User: What is the target?

Advisor: It is a DUF2695 domain-containing protein from Campylobacter, possibly just one domain of it. All structures and binding outcomes here come from computation, and none has been measured.

User: Here are the target and the starting design, an 82-residue minibinder.

Target: MPELGDKFMQLFEILDAQLHEHGCDHSLKLTEQILVNLGVKDVLSVLAWLEEQGGYCDCEVMLNVEQKFEYLD

Starting design: SIEELIENLTAETVNFIKAIVSGMSNDGLRKIMKLLQSKKVKLSKELKTAKGSEKTEIIAKKDLISSIQFKIRDLLKARKRQ

The two are predicted to dock like this:
């Protein structure tokens, strides 16, 4: 569902750095904050979609979801 | 087998598994990554209803899996640059 393709690439870059600095608390806290800061309009729908892809926490977004976008380029 | 080691993860076996995956082909790494992703998703679903020490045990298992997943991600990224 990646109408937000450029924002997802920015998300993964920023999230990687923030996980290194803060660690994962087993929630989507950092992911939600980043999506808000990027100006995503319907953050809750994006978070629900990320969970459908296997991203139940910030580190899973990096480990389970980012891989799906490597084939779009 | 590496699947048996993954089923019985401990802090000690994590380093052993990392050594094993470092010698694998990219296809082998991708297969192990998919296995780990599936196991971690199952644990994440269980975590939603877990309480007390069960929650702590699930988190510890997820963290061990994540350590191996980051190793595999780093290997694949490094090999892609060559």
């Amino acid at each position: 569902m990646p109408e937000l393709g450029d924002k997802f690439m920015q998300l993964f870059e920023i999230l990687d750095a923030q996980l290194h600095e803060h660690g994962c608390d087993h929630s989507l806290k950092l992911t939600e904050q980043i999506l808000v800061n990027l100006g995503v309009k319907d953050v809750l729908s994006v978070l629900a979609w990320l969970e459908e892809q296997g991203g139940y926490c910030d580190c899973e977004v990096m480990l389970n979801v980012e891989q799906k976008f490597e084939y779009l380029d | 087998s590496i699947e048996e080691l993954i089923e019985n993860l401990t802090a000690e076996t994590v380093n052993f598994i990392k050594a094993i995956v470092s010698g694998m082909s990219n296809d082998g790494l991708r297969k192990i990554m998919k296995l780990l992703q599936s196991k971690k998703v199952k644990l994440s679903k269980e975590l939603k209803t877990a309480k007390g020490s069960e929650k702590t045990e699930i988190i510890a298992k997820k963290d061990l899996i994540s350590s191996i997943q980051f190793k595999i991600r780093d290997l694949l990224k490094a090999r892609k640059r060559q």

Where do they meet?

Advisor: The binder's third and fourth helices cover a largely acidic site. It includes the target's Asp16, Glu51, Glu60 and Glu66, hydrophobic Leu63, polar Asn64 and Gln67, and loop residues His26 and Tyr56.

User: The first candidate swaps binder Leu35 to Val, Glu46 to Lys and Ile65 to Leu. How would you describe the impact on binding?

Advisor: Positive, the model predicts, so all three carry forward. None of these positions holds a steady contact with the target before or after, so contacts don't explain the gain. Helix packing or a more positive charge facing an acidic target might contribute.

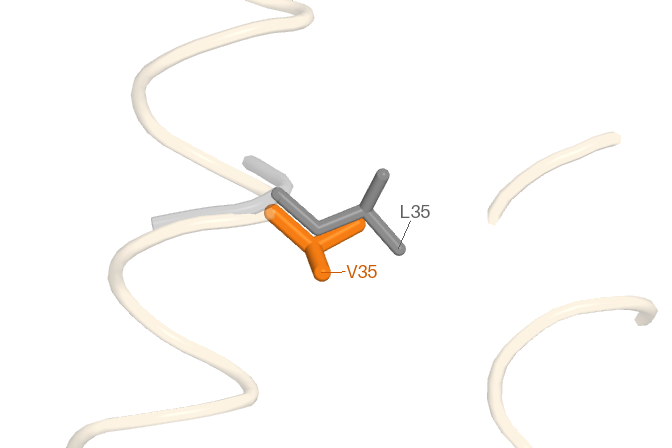
Leu35 to Val has no target residue near enough to draw; close-ups show old side chains in gray, new ones in orange and target residues in blue. In every panel, a dashed line is a polar contact in that particular model; only those that persist from model to model count as bonds in the text.

User: Classify the effect of Met33 to Leu with Phe70 to Glu as increased, decreased or unchanged binding.

Advisor: Predicted binding is greatly decreased, and the model cannot place the binder reliably. Met33 only grazes the target, but Phe70, on the fourth helix, rests against its Cys59, Met62 and Leu63. Burying a carboxylate in that hydrophobic patch is probably costly, though the swaps aren't tested separately.

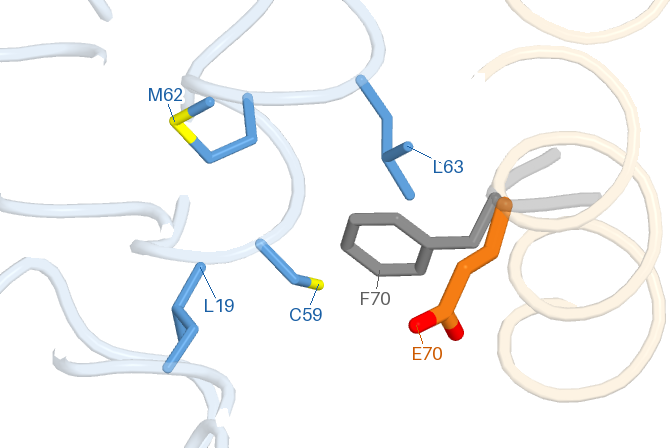
Phe70 to Glu, with target Leu19, Cys59, Met62 and Leu63.

User: With Lys40 to His, is binding tightened or loosened?

Advisor: Tightened, by the look of the prediction, and this becomes the best design so far. On the third helix, Lys40 simply lies against target Glu60, whereas histidine also hydrogen-bonds to it. Binder Lys62 loses its salt bridge to Glu60, while Val41 reaches target Gly54 and Lys80 pairs with target Asp73. The compact ring may let the helix seat better.

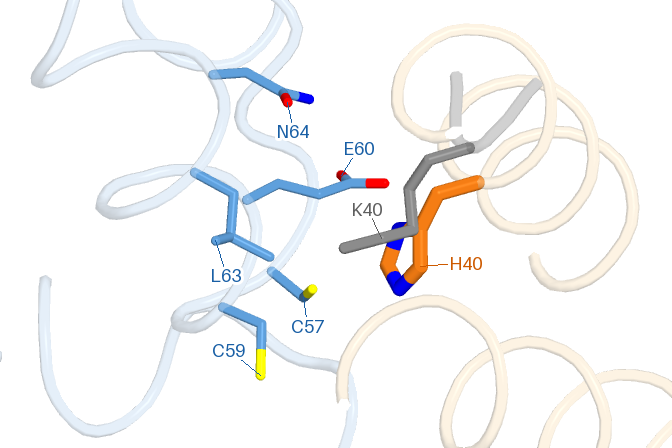
Lys40 to His, with target Cys57, Cys59, Glu60, Leu63 and Asn64.

User: What is the impact of Ser44 to Lys, Leu47 to Gln and Lys48 to Met?

Advisor: Strongly negative in the model, so the best design so far stands. Lys44 still touches target Tyr56 and Glu60 but lacks serine's hydrogen bond to Glu60. Met48 gives up lysine's salt bridge to target Glu51 and its contact with Tyr56, and Gln47 loses a faint touch on target His26. Binder Val41 also leaves Gly54 and Tyr56, suggesting that this stretch is pushed off the loop.

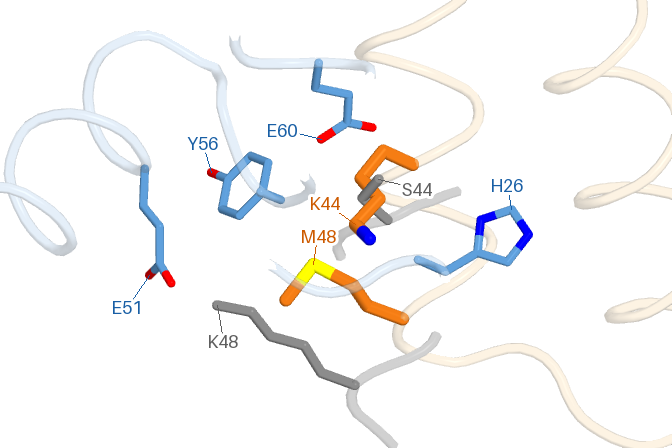
Ser44 to Lys and Lys48 to Met, with target His26, Glu51, Tyr56 and Glu60.

User: How would you classify Ser44 to Asn, Leu47 to Val and Lys77 to Thr?

Advisor: Computed binding is sharply decreased, with no trustworthy complex to inspect. Threonine cannot replace Lys77's salt bridges to target Glu66 and Glu70, and asparagine may be too large for serine's spot beside Tyr56 and Glu60. Leu47 has little contact to lose. The blame can't be divided.

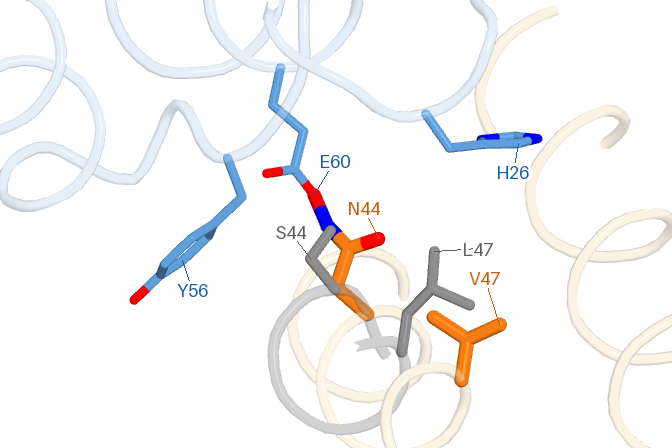
Ser44 to Asn and Leu47 to Val, with target His26, Tyr56 and Glu60.

User: Do Gln37 to Arg and Ser44 to Thr tighten or loosen binding?

Advisor: They loosen it a great deal, as modelled. Arg37 hydrogen-bonds to target Asn64 and Gln67 but loses glutamine's bond to the backbone of Leu63. Thr44 keeps serine's bond to Glu60, yet binder Lys48 parts from target Glu51 and Val41 from Gly54. Extra bulk at either position may shift the helix.

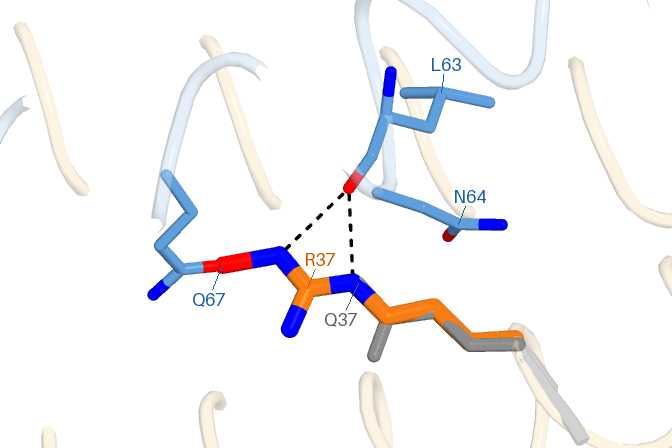
Gln37 to Arg, with target Leu63, Asn64 and Gln67.

User: How would you describe Gln69 to Arg with Phe70 to Leu?

Advisor: Very negative, most likely, as the prediction finds no dependable arrangement. Both original residues lean on target Leu63. Arginine brings a charge to that nonpolar surface, and leucine may cover less of the patch than phenylalanine does. Either could be responsible.

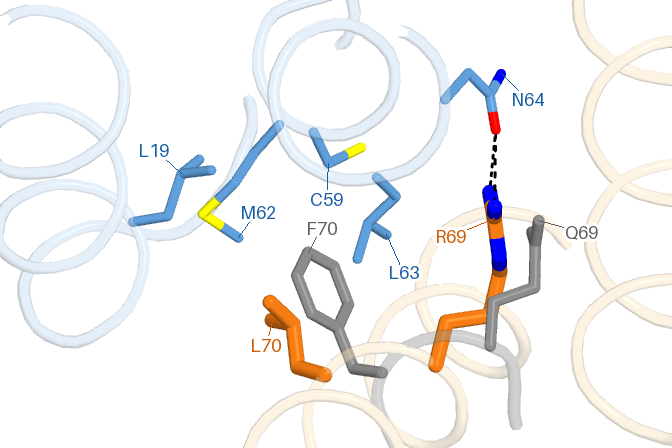
Phe70 to Leu and Gln69 to Arg, with target Leu19, Cys59, Met62, Leu63 and Asn64.

User: Is binding increased, decreased or unchanged by Met33 to Leu with Lys62 to Glu?

Advisor: Much decreased, the model says. Position 33 stays marginal. Lys62 only brushes target His26 and Cys57, while Glu62 hydrogen-bonds to His26 but puts a negative charge near target Glu60. Binder His40 also loses its bond to Glu60. Repulsion plausibly outweighs the new bond.

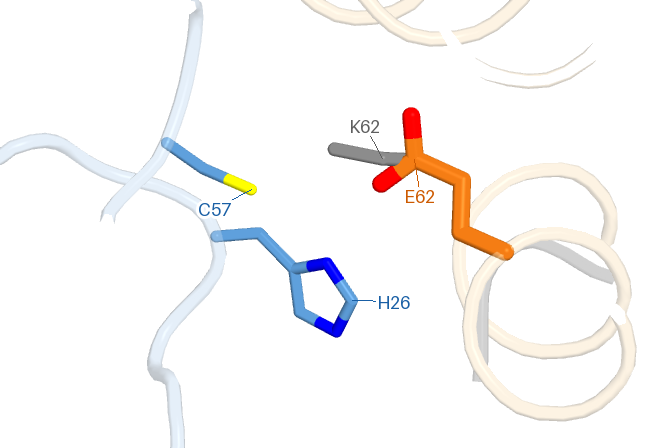
Lys62 to Glu, with target His26 and Cys57.

User: With Asp63 to Val, Gln69 to His and Phe70 to Met, is binding tighter or looser?

Advisor: Far looser, by prediction. Val63 cannot make aspartate's hydrogen bond to target His26. His69 stays on target Leu63 and adds a bond to Gln67, but Met70 leaves Cys59 and Leu63 to lie against His20 and Met62. Salt bridges to target Glu70 and Asp73 also go, so the fourth helix may sit less well.

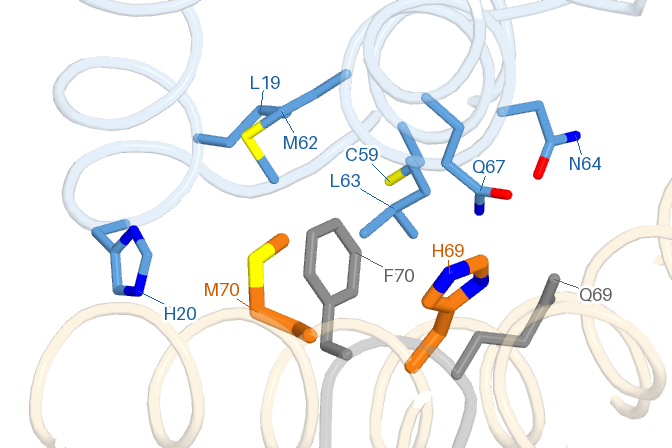
Phe70 to Met and Gln69 to His, with nearby target residues including His20, Cys59, Met62, Leu63 and Gln67.

User: What impact do Gln37 to Ser, Ile59 to Gln and Phe70 to Ile have?

Advisor: A negative one, the model suggests. Ser37 bonds to target Asn64 and Gln67 but misses the Leu63 backbone. Gln59 hardly reaches target His26, where isoleucine rests, and Ile70 keeps Leu63 but loses Cys59 and Met62. New contacts elsewhere, such as binder Arg30 against target Tyr71, apparently don't compensate.

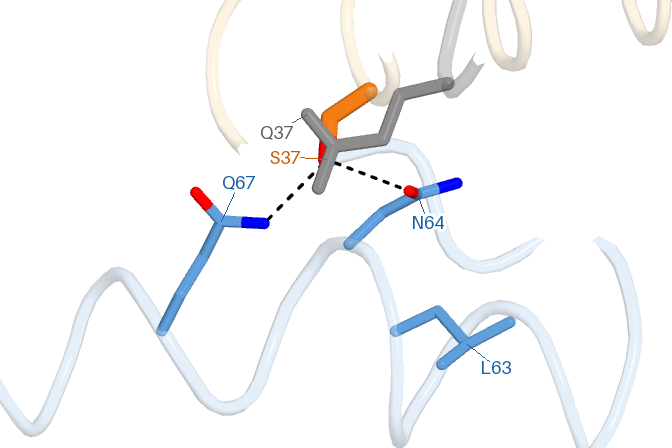
Gln37 to Ser, with target Leu63, Asn64 and Gln67.

User: Classify the effect of His40 to Arg.

Advisor: Predicted binding is decreased. Arginine forms a salt bridge with target Glu60, as does binder Lys62, but Val41 loses target Gly54 and Tyr56, and Arg73 loses Leu63. Since histidine outperforms both lysine and arginine here, fit seems to matter more than a full positive charge.

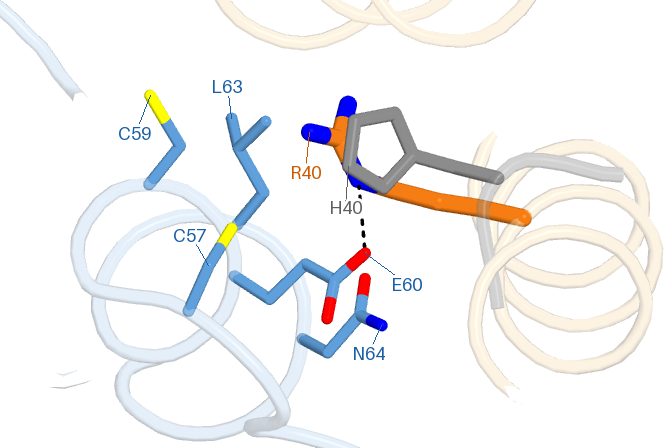
His40 to Arg, with target Cys57, Cys59, Glu60, Leu63 and Asn64.

User: Is binding tightened or loosened by Gln37 to Asp, Val41 to Ala and Ser66 to Lys?

Advisor: Greatly loosened in the prediction, which settles on no credible binding mode. Aspartate lacks the amide with which Gln37 can donate a bond to the target's Leu63 backbone. Alanine offers less than Val41 to target Gly54 and Tyr56, and lysine may crowd Leu63, which Ser66 just skims. These remain guesses.

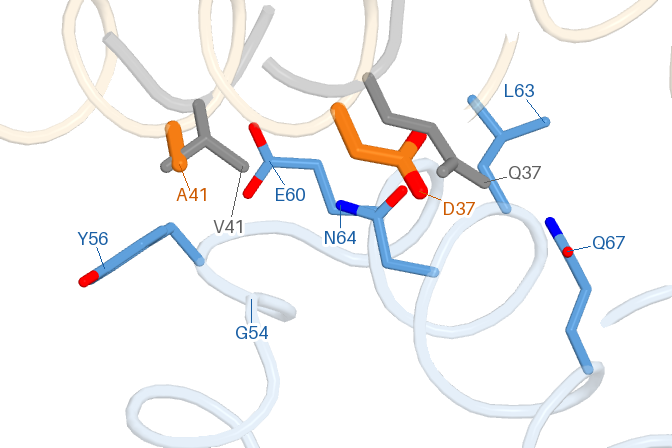
Gln37 to Asp and Val41 to Ala, with target Gly54, Tyr56, Glu60, Leu63, Asn64 and Gln67.

User: How would you describe the impact of Ala19 to Asn and Gln69 to Met?

Advisor: Positive, as computed, and both join the best design so far. Position 19, on the second helix, has no lasting target contact either way. Met69 lies against target Leu63 as glutamine does, but its nonpolar side chain should suit leucine better. Binder Lys62 also gains a hydrogen bond to target His26. Methionine is the likelier contributor, though it isn't tested alone.

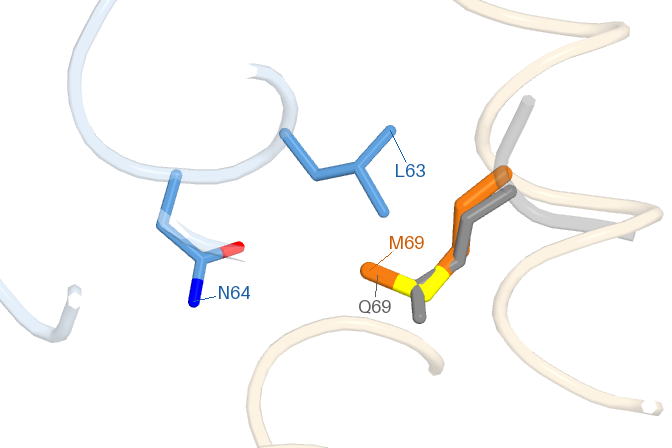
Gln69 to Met, with target Leu63 and Asn64.

User: How do you classify Val41 to Phe, Lys45 to Phe and Lys77 to Pro?

Advisor: Modelled binding is heavily decreased. Phe41 keeps valine's contacts with target Gly54 and Tyr56, but Phe45 meets Tyr56 more faintly than lysine does. Pro77 drops the salt bridges to target Glu66 and Glu70, and proline may also distort the helix.

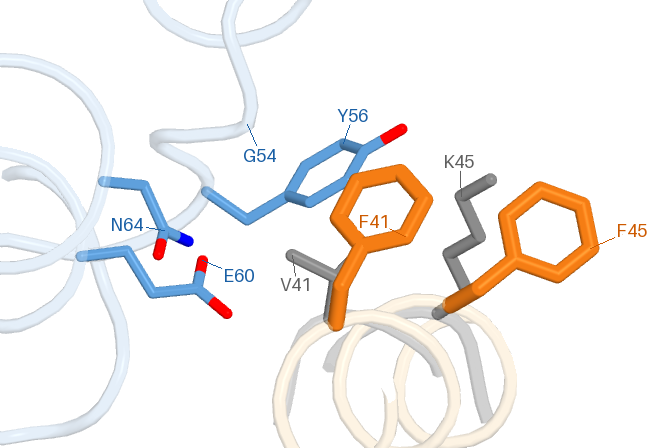
Val41 to Phe and Lys45 to Phe, with target Gly54, Tyr56, Glu60 and Asn64.

User: With Arg73 to Trp, is binding tightened or loosened?

Advisor: Loosened, going by the model. Arg73 bridges target Asp16 and Glu66. Tryptophan hydrogen-bonds to Asp16 and spreads over Met62, Leu63 and Glu66, but has no charge. Binder Lys77 also loses Glu66, and Asp74 ends up near the like-charged Asp16. Added surface contact seems a poor trade for pairing with these acids.

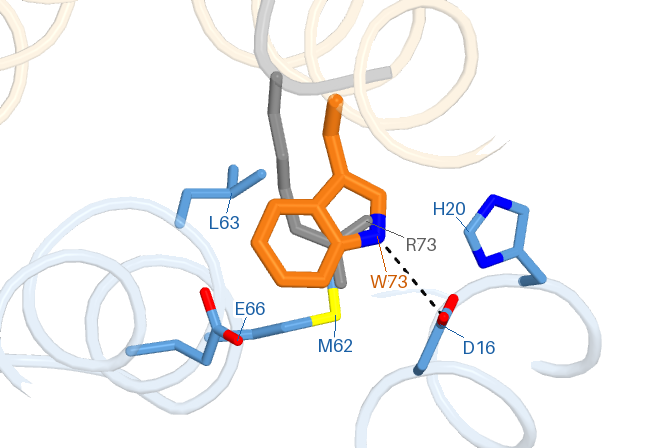
Arg73 to Trp, with target Asp16, His20, Met62, Leu63 and Glu66.

User: What is the impact of Asp63 to Glu, Phe70 to Tyr and Arg73 to Tyr?

Advisor: Negative, by the model's estimate. Glu63 hydrogen-bonds to target His26, which aspartate by now scarcely reaches. However, Tyr70 holds Leu63 without Cys59 or Met62, and Tyr73 trades arginine's salt bridges for a hydrogen bond to Glu66 and contact with Leu63. Those losses probably outweigh the gain.

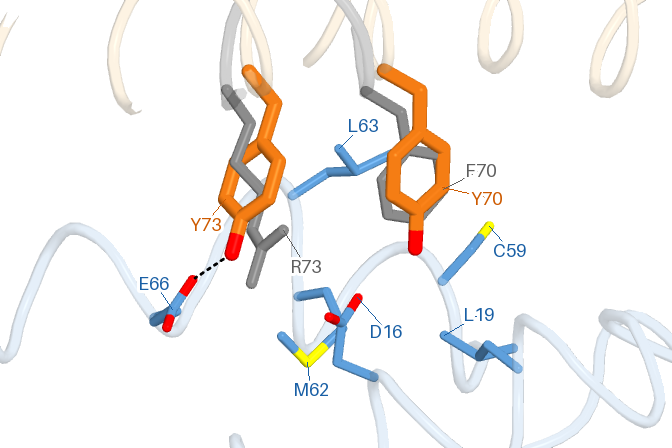
Phe70 to Tyr and Arg73 to Tyr, with target Asp16, Leu19, Cys59, Met62, Leu63 and Glu66.

User: Classify the effect of Met33 to Trp, Ser44 to Leu and Lys77 to Arg.

Advisor: Expected binding is steeply decreased. Trp33 gains a firmer hold on target Leu63 and reaches Leu72, while Arg77 keeps target Glu66 but not Glu70. Leu44 loses serine's contact with Tyr56 and its bond to Glu60, and binder His40 loses its Glu60 bond too. Crowding at position 44 is again a possible cause.

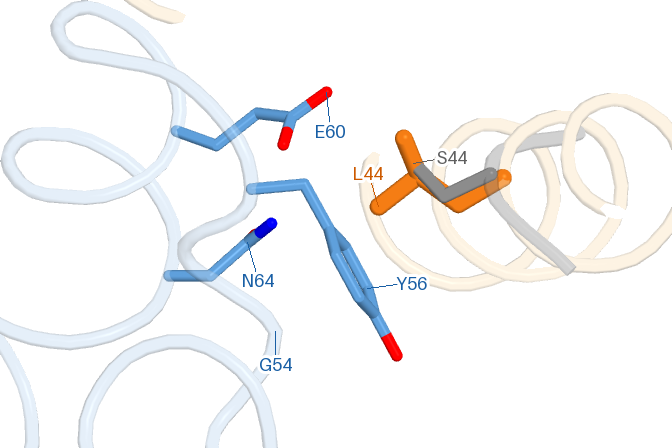
Ser44 to Leu, with the old binder laid onto the new pose, beside target Gly54, Tyr56, Glu60 and Asn64.

User: With His40 to Tyr, Ile59 to Glu and Arg73 to Glu, is binding tighter or looser?

Advisor: Much looser, the prediction indicates, and the binder's placement becomes uncertain. Glu73 would likely repel target Asp16 and Glu66, which arginine attracts. Tyrosine may not fit histidine's place at Glu60, and Glu59 replaces a hydrophobic contact on target His26 with more negative charge.

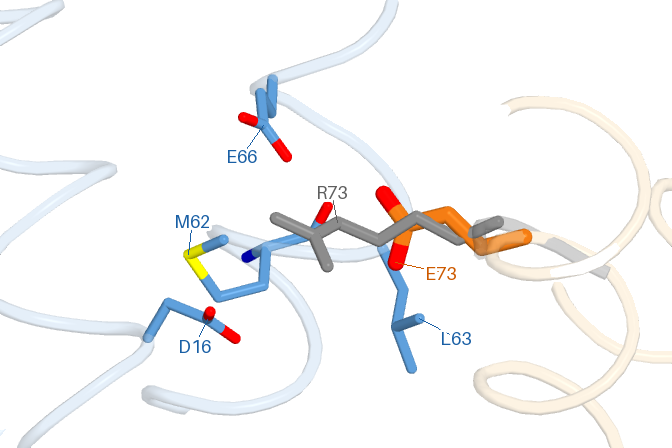
Arg73 to Glu, with target Asp16, Met62, Leu63 and Glu66.

User: Which design is best overall?

Advisor: The one carrying Ala19 to Asn, Leu35 to Val, Lys40 to His, Glu46 to Lys, Ile65 to Leu and Gln69 to Met. It is predicted to bind far better than the start, with a confidently modelled interface.

Final design: SIEELIENLTAETVNFIKNIVSGMSNDGLRKIMKVLQSKHVKLSKKLKTAKGSEKTEIIAKKDLLSSIMFKIRDLLKARKRQ

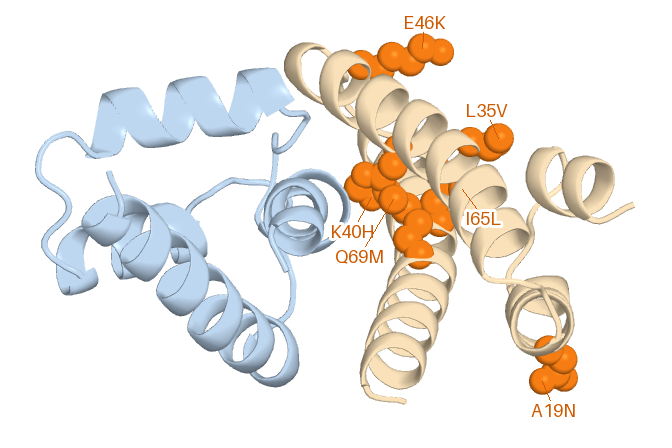
The final complex, with the target in pale blue, the binder in pale orange and side chains that differ from the start as orange spheres.

User: What does this target want from a binder?

Advisor: The predictions favor a hydrophobic center flanked by positive charges. On the binder's fourth helix, Phe70 covers target Cys59, Met62 and Leu63, with Met69 alongside. Arg73 pairs with target Asp16 and Glu66, Lys77 with Glu66 and Glu70, and Lys80 with Asp73. Ile59 and Lys62 meet target His26.

On the third helix, they favor a close fit. Gln37 bonds to the target's Leu63 backbone and Gln67, while compact His40 and small Ser44 bond to Glu60. Val41, Lys45 and Lys48 lie against target Tyr56, and Lys48 also pairs with Glu51.

They argue against acids at binder positions 62, 70 and 73, anything larger than serine at 44, and replacing Phe70 or Gln37, though that evidence comes from combined swaps. Single swaps speak against a long, charged side chain at 40 and tryptophan at 73. In these models, a new contact is often not worth the neighboring ones it displaces.